Reading a helical minibinder against a CHRD domain, one variant at a time

The target is a CHRD domain-containing protein from Salinigranum, and the binder is a 68-residue helical minibinder. The site poses a mixed chemical problem. Part of it is greasy, around Phe100, Pro102 and Leu103. Part is polar, with His83, His154 and Gln159, and the acids Asp76 and Asp157 add negative charge. The loop from Val156 to Pro160 also exposes backbone that can hydrogen-bond. A binder has to satisfy all of these at once, and here it does so with helix 1 and helix 3.

The structures are models, and every effect on binding is a computed call, based on how a structure prediction model scored the interface, not a measurement.

Target sequence: MSTRRTFLKTVGVGTIAATSLSTGVAARGKAGADLFAPLTSGETVPKVRSRATGTATFTADGDDLAYEVTLKNIVDVTQAHIHVGERGTTGGIVVTLIDFAPLSAPTGAGEDGTPQDPIVVSGTISDSDPELVASGVTVADLLANPAAYYVNVHTVDNQPGEIRGQLRAK

Starting binder sequence: DLAEPRAEYRWMRDQGRAVIEEHGASPEIREAFDRLSAAVDSDDDDGFLDKAREPNRRAYRLLLEALR

This is the structural model for those sequences.
Amino acid sequence: MSTRRTFLKTVGVGTIAATSLSTGVAARGKAGADLFAPLTSGETVPKVRSRATGTATFTADGDDLAYEVTLKNIVDVTQAHIHVGERGTTGGIVVTLIDFAPLSAPTGAGEDGTPQDPIVVSGTISDSDPELVASGVTVADLLANPAAYYVNVHTVDNQPGEIRGQLRAK
Amino acid sequence: DLAEPRAEYRWMRDQGRAVIEEHGASPEIREAFDRLSAAVDSDDDDGFLDKAREPNRRAYRLLLEALR
Repeated sequence: MSTRRTFLKTVGVGTIAATSLSTGVAARGKAGADLFAPLTSGETVPKVRSRATGTATFTADGDDLAYEVTLKNIVDVTQAHIHVGERGTTGGIVVTLIDFAPLSAPTGAGEDGTPQDPIVVSGTISDSDPELVASGVTVADLLANPAAYYVNVHTVDNQPGEIRGQLRAK
Repeated sequence: DLAEPRAEYRWMRDQGRAVIEEHGASPEIREAFDRLSAAVDSDDDDGFLDKAREPNRRAYRLLLEALR
């Protein structure tokens, strides 16, 4: 049984520090990820026009995945998720990566209202997460068949999705 | 199909309504969310994404301004 620890997610300031701090991946990001999703508007369903881009990286951390989502040229982010679905399809939520809920300060803005660019959010995915339990998808499933899943980033202007990418093995 | 896009806009409508219920809101904000609800709950899929986008943007712009 994993020890339950309180980890704070930082909302709207460009970084959420979670359990991933022990990995030190920020300095070595391009060599250490086990899964990767490049995020563009060209992959969205339905398609949208946006200059936003991003990446999501996922690194094995014991039985969990530590993740980091980096978003550029994007405002008013509401959520980001992993969804089940092949390229060109849509499907249900597997797990939430970013939740800036409507009550939070507008995403992409700093404390003084200036835009944050890039936005960086990190955290950990565990098979014990209620969303993974509800979806029936495990960390092992994500690692075994990444192309069946995608990352989608939602914004106020494009709530069905502004940028998207399938998971890939590194 | 539009099932997932509809679910996303319904989620936004429901989150905003929960804020309004808890904290109150001006008549203008309430009307904006009523218009969003009308778009989201429409049975007509034709043009749904265009019909939902602007009501959602307006409702949330007004709500976020009021919370600041």

In each variant below, the changes are made to the parent, meaning the best design so far.

1. The first variant combines P5L, E8D and V19A, all on helix 1. The binder with these changes is predicted to underperform the parent. In the parent, Pro5 rests on the target's Pro160, Glu8 lies against His154, Gln159 and Pro160, and Val19 meets Leu103. The new side chains have no reliable modelled placement. Asp8 and Ala19 are shorter than what they replace, so lost reach may contribute, but the three effects can't be separated. The parent stays.

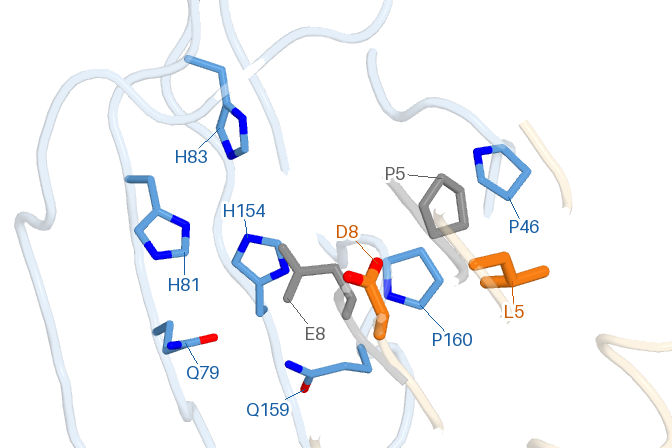
P5L and E8D in close-up, with the old side chains gray, the new ones orange and target residues including His154, Gln159 and Pro160 blue. Each close-up shows one of several predicted models, with close polar atoms joined by dashes; a bond that most other predictions lack is treated as absent in the text.

2. The next variant joins P5D and Q15W on helix 1 with R53K on helix 3. Together they leave the binder a much weaker one, by prediction. Pro5 packs against Pro160, Gln15 against Pro102, and Arg53 hydrogen-bonds to the backbone of Asp157. The replacements can't be placed with confidence. Asp5 would set a charge beside a nonpolar proline, one plausible cost among three changes. The parent stays.

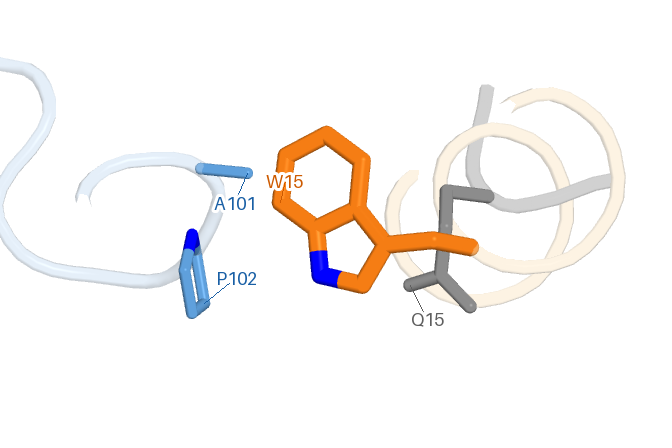
Q15W in close-up, with the target's Ala101 and Pro102.

3. E4V is a single change near the start of helix 1. It seems to diminish affinity, according to the prediction. Glu4 packs on the target's Thr90, whereas Val4 has no dependable pose. Valine is shorter and lacks the carboxylate, which may suit this polar edge less well. The parent stays.

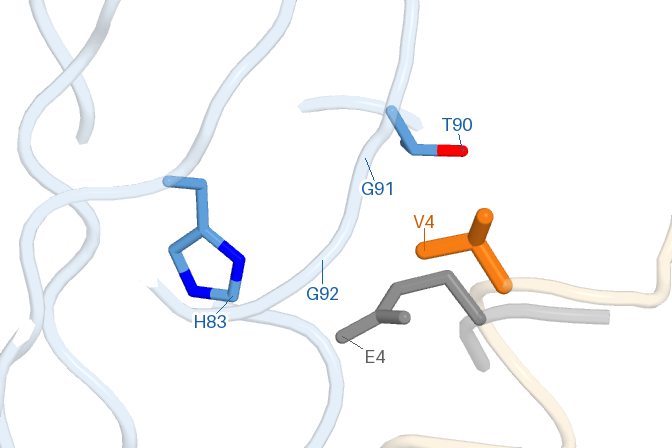
E4V in close-up, with the target's His83, Thr90, Gly91 and Gly92.

4. E4P tests the same position with a rigid, nonpolar residue. Under this variant, interaction with the target is expected to be disfavoured. Pro4 still packs on Thr90, just as Glu4 does, so the listed contact doesn't explain the loss. As with valine, the missing carboxylate is a possible reason. The parent stays.

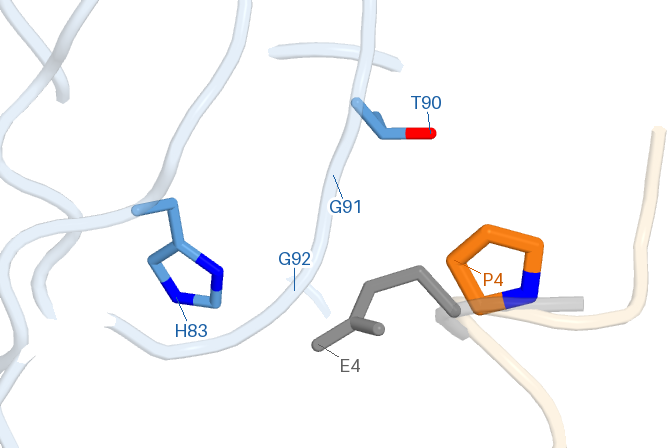
E4P in close-up, with the target's His83, Thr90, Gly91 and Gly92.

5. This variant brings together Y9R and V19I on helix 1 and L67Q on helix 3. The binder carrying them is predicted to underperform the parent by a wide margin. Tyr9 covers Gln159 and Pro160, Val19 packs on Leu103, and Leu67 only grazes Leu103. None of the new side chains is placed reliably. Replacing an aromatic ring with a charged chain at position 9 may hurt, but no single change can be blamed. The parent stays.

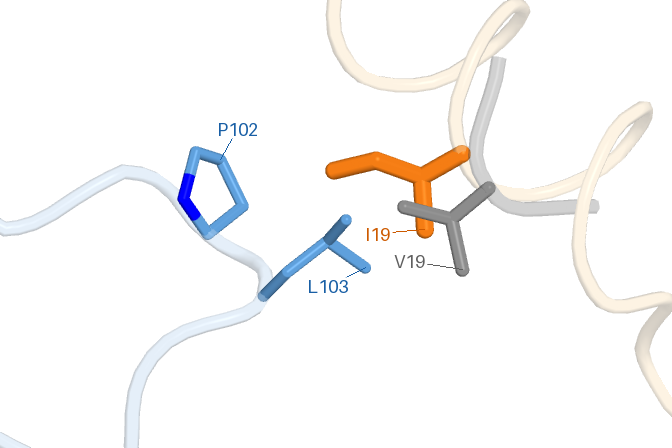
V19I in close-up, laid onto the earlier design's pose, with the target's Pro102 and Leu103.

6. E8Q swaps a carboxylate for an amide of nearly the same size. It leaves the binder a far stronger one, by prediction. Glu8 packs on His154, Gln159 and Pro160; Gln8 keeps all three contacts and adds hydrogen bonds to His154 and Gln159. A neutral, polar side chain probably suits this patch better than a charged one. Elsewhere, Glu4 now also meets His83, and Arg53 gains a hydrogen bond to Asn158. Gln8 is carried forward.

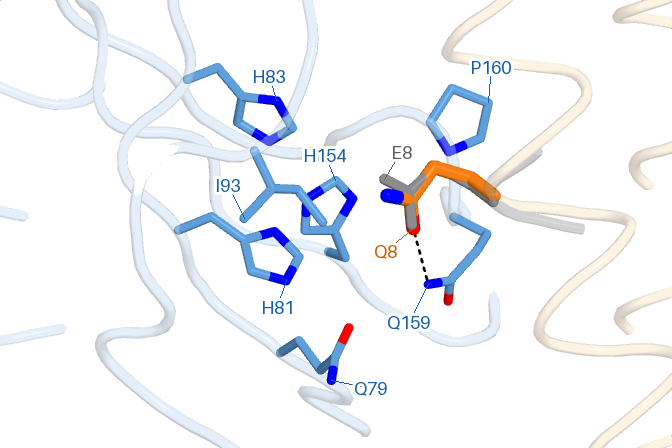
E8Q in close-up, with target residues including Gln79, His154, Gln159 and Pro160.

7. G16Y puts a large aromatic side chain where helix 1 had none. It seems to enhance affinity, in the model's judgement. Gly16 makes no steady contact, while Tyr16 packs on Leu103, and this added nonpolar surface is a likely benefit. Tyr60 also gains packing and a hydrogen bond at Asp76. In exchange, Gln8 loses its hydrogen bonds to His154 and Gln159, and Trp11 leaves Ala101. Tyr16 is carried forward.

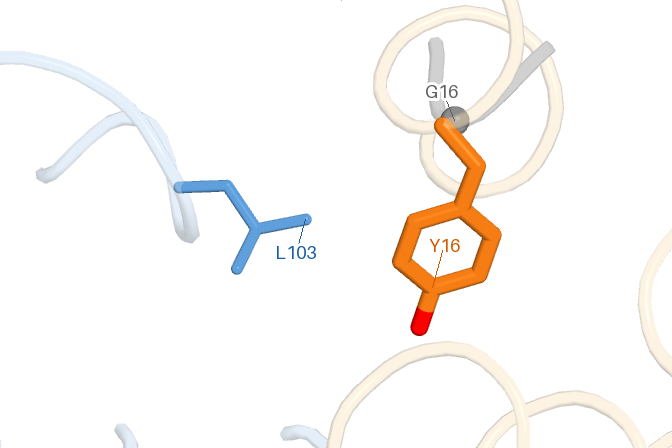
G16Y in close-up, with the target's Leu103.

8. Y60I changes a central residue of helix 3. Under this variant, interaction with the target is predicted to be strongly disfavoured. Tyr60 hydrogen-bonds to Asp76 and packs on Asp76, Pro102, Leu103 and Val156; Ile60 keeps only Val156. The smaller side chain, with no ring or hydroxyl, probably can't span the same surface. Trp11 also loses Thr78. The parent keeps Tyr60.

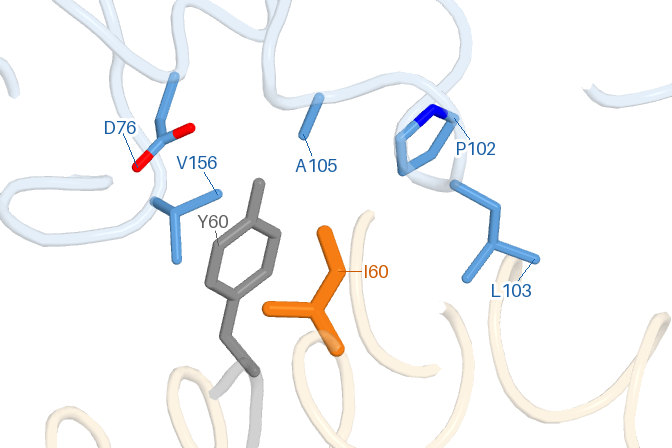
Y60I in close-up, with target residues including Asp76, Pro102, Leu103 and Val156.

9. This variant makes three changes: Y16L on helix 1, F33Y on helix 2 and R61N on helix 3. The binder with them is predicted to outbind the parent. The direct contacts don't show why. Leu16 merely brushes Leu103, Tyr33 touches nothing steadily, as Phe33 did, and Asn61 gives up Arg61's salt bridge with Asp76. Arg57 takes over that salt bridge and packs on Val156, which may compensate, though it no longer packs on Asp157. Met12 loses Thr78, and Tyr60 its hydrogen bond to Asp76. All three changes are carried forward, with no way to divide the credit.

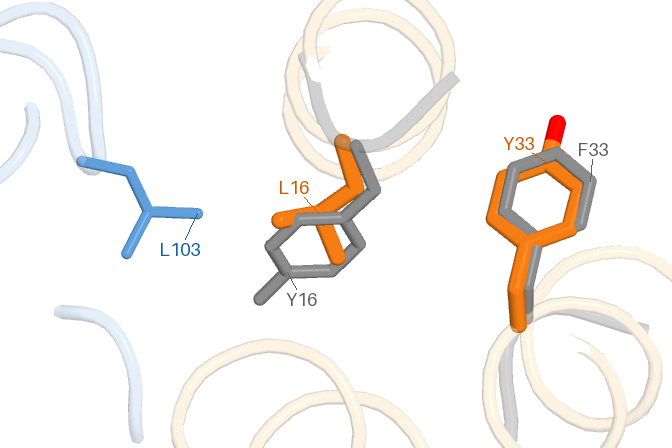
Y16L and F33Y in close-up, with the target's Leu103.

10. E4S returns to the start of helix 1. It leaves the binder a much weaker one, by prediction. Glu4 in this parent packs on His83 and Gly91; Ser4 makes no steady contact, plausibly because it is too short. Leu49, on helix 3, also loses Pro46. The parent keeps Glu4.

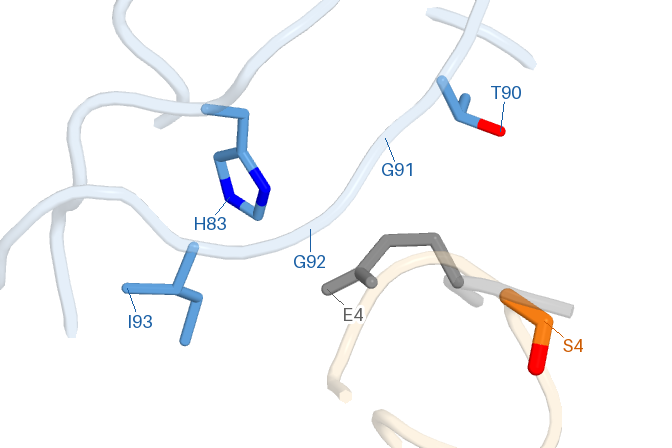
E4S in close-up, with target residues including His83, Thr90 and Gly91.

11. Here E4I is joined by L49I and Y60F on helix 3. The trio seems to leave affinity about intact, as modelled. Ile4 touches Thr90 and Gly91 in place of His83 and Gly91, Ile49 moves from Pro46 to Pro160, and Phe60 keeps Tyr60's packing on Leu103 and Val156. Tyr60's hydroxyl has no listed hydrogen bond in this parent, so its removal may cost little. The changes could also offset one another. With no gain, the parent stays.

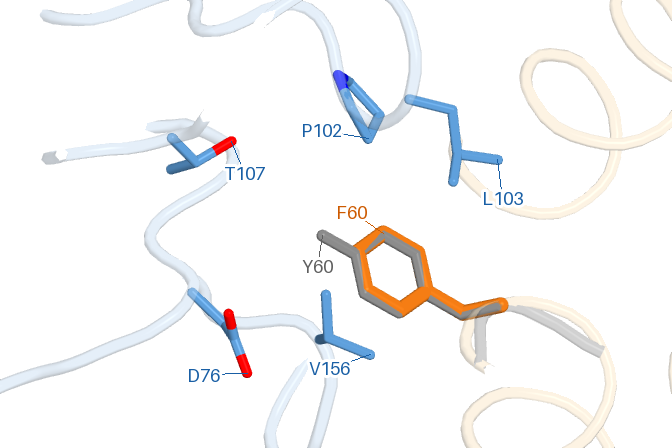
Y60F in close-up, with target residues including Asp76, Leu103 and Val156.

12. E4D, Y9K and L16I all fall on helix 1. Under this variant, interaction with the target is expected to be heavily disfavoured. Glu4 packs on His83 and Gly91, Tyr9 on Gln159 and Pro160, and Leu16 barely reaches Leu103. The model gives no trustworthy pose for the replacements. Losing the ring at position 9 is a reasonable suspect, but the changes came together. The parent stays.

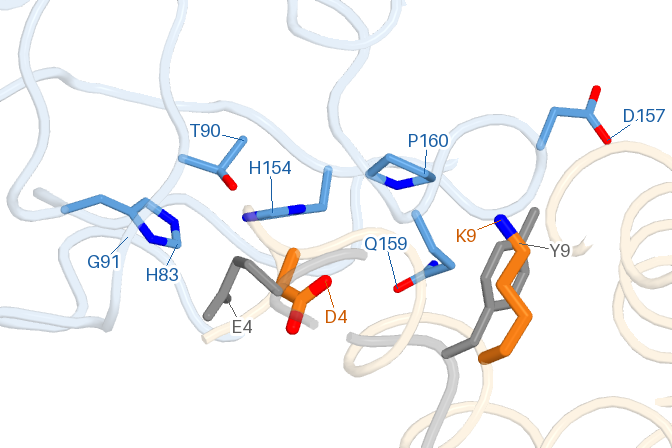
E4D and Y9K in close-up, laid onto the earlier design's pose, with target residues including His83, Gly91, Gln159 and Pro160.

13. V19F enlarges a nonpolar side chain on helix 1. The binder with this change is predicted to underperform the parent. Phe19 still packs on Leu103, but Met12 loses Pro102 and Gln159, and Tyr60 loses Leu103. The bulkier ring may disturb its neighbours. New contacts from Gln8 to Pro160 and Trp11 to Ala101, plus a hydrogen bond from Asn56 to Gln159, don't make up for it. The parent keeps Val19.

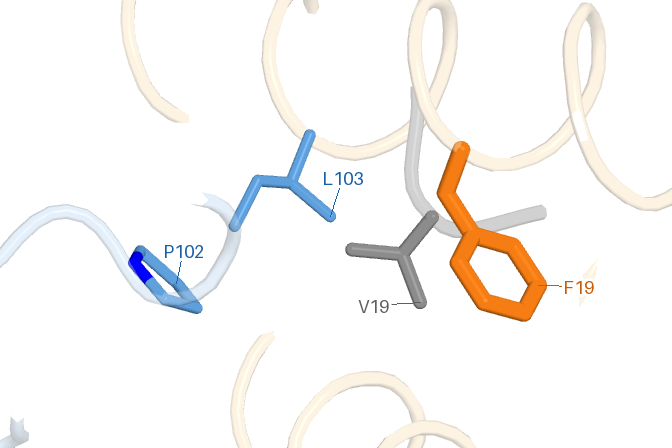
V19F in close-up, with the target's Pro102 and Leu103.

14. Y9L tests position 9 alone. It leaves the binder a much weaker one, by prediction. Tyr9 packs on Gln159 and Pro160, while Leu9 holds only Gln159. Leucine is nonpolar but has no aromatic ring, so the ring's broad face is probably what is missed. Leu49 picks up Pro160 without rescuing the design. The parent keeps Tyr9.

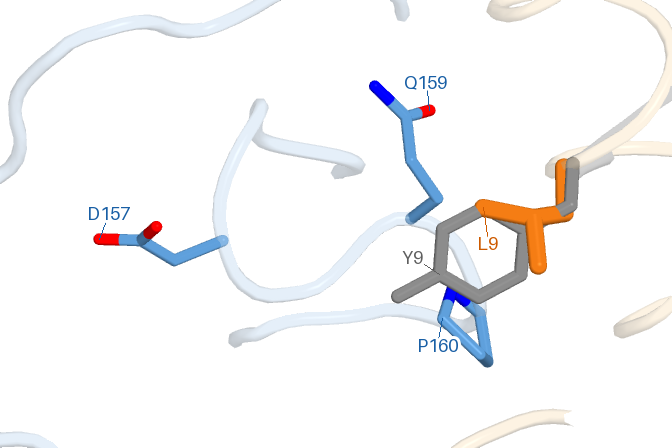
Y9L in close-up, with the target's Asp157, Gln159 and Pro160.

15. R53K, N56Q and Y60N together alter helix 3. They seem to diminish affinity sharply, as computed. Lys53 loses Arg53's hydrogen bond to the backbone of Asp157. Gln56 keeps Asn56's bond to the backbone of Val156 and adds one to Gln159. Asn60 holds Val156 but drops Leu103, a likely cost of replacing a ring with a small polar group. Arg57 also loses its salt bridge with Asp76, and Glu4 trades His83 for Thr90. The shares can't be separated. The parent stays.

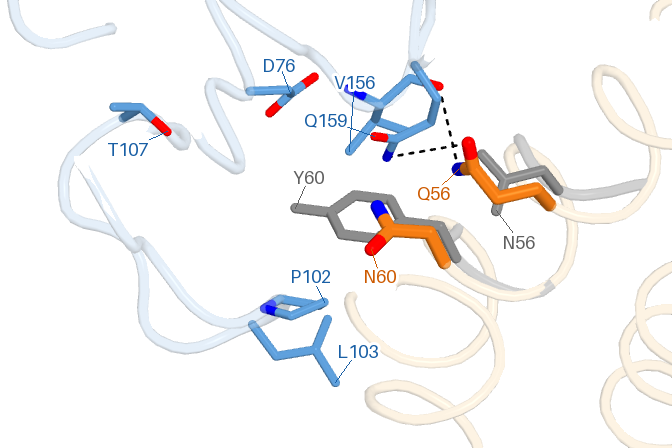
N56Q and Y60N in close-up, with target residues including Leu103, Val156 and Gln159.

16. D1E lengthens an acid in the loop before helix 1. Under this variant, interaction with the target is predicted to be disfavoured. Asp1 and Glu1 both only graze Thr90, and charge is unchanged, so the contacts offer no explanation. The parent keeps Asp1.

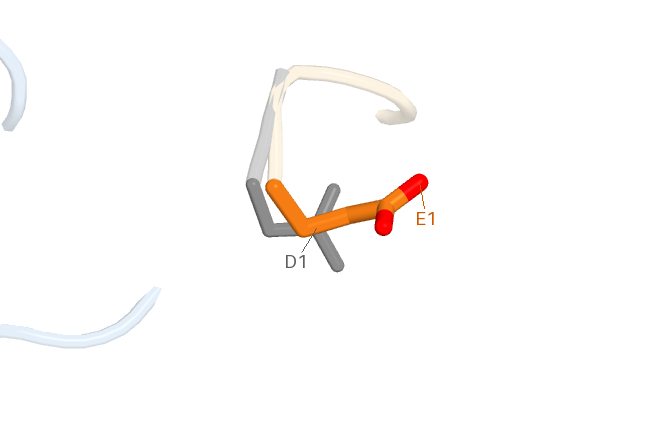
D1E in close-up, where no target residue is close enough to be drawn.

The best design overall is therefore the parent set by the ninth variant. It differs from the start by E8Q, G16L, F33Y and R61N, and is predicted to bind far more strongly.

Best binder sequence: DLAEPRAQYRWMRDQLRAVIEEHGASPEIREAYDRLSAAVDSDDDDGFLDKAREPNRRAYNLLLEALR

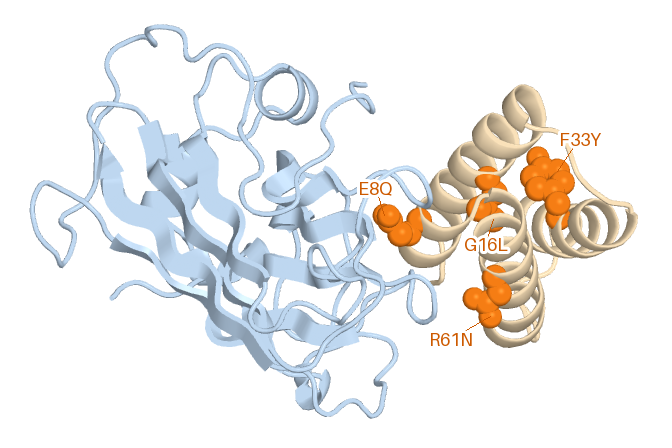
The whole complex, with the target pale blue, the binder pale orange and the side chains that differ from the start shown as orange spheres.

What this target wants from a binder, as far as these predictions go, is a polar end and a nonpolar middle, held by two helices. Beside His154 and Gln159, they favor a neutral amide at position 8 over a carboxylate. At position 9 they favor tyrosine over Gln159 and Pro160: leucine alone is costly, and arginine and lysine appear only in losing combinations. At position 4, glutamate is preferred to valine, proline or serine; isoleucine is tolerated only alongside other changes.

Around Leu103, the predictions favor a broad ring at position 60. Isoleucine fails there alone, while phenylalanine sits in a combination that breaks even. Valine at 19 is preferred to the larger phenylalanine. Position 16 gains from a tyrosine in place of glycine, and leucine is also accepted, though its own share is unknown.

Along the Val156 to Asp157 backbone, Arg53 and Asn56 supply hydrogen bonds, and Arg57 pairs with Asp76 and Asp157. Lysine at 53 appears only in strongly losing combinations, so keeping arginine is the cautious choice. What to avoid, by these predictions, is trimming the rings at 9 and 60, shortening position 4 to serine, or crowding position 19.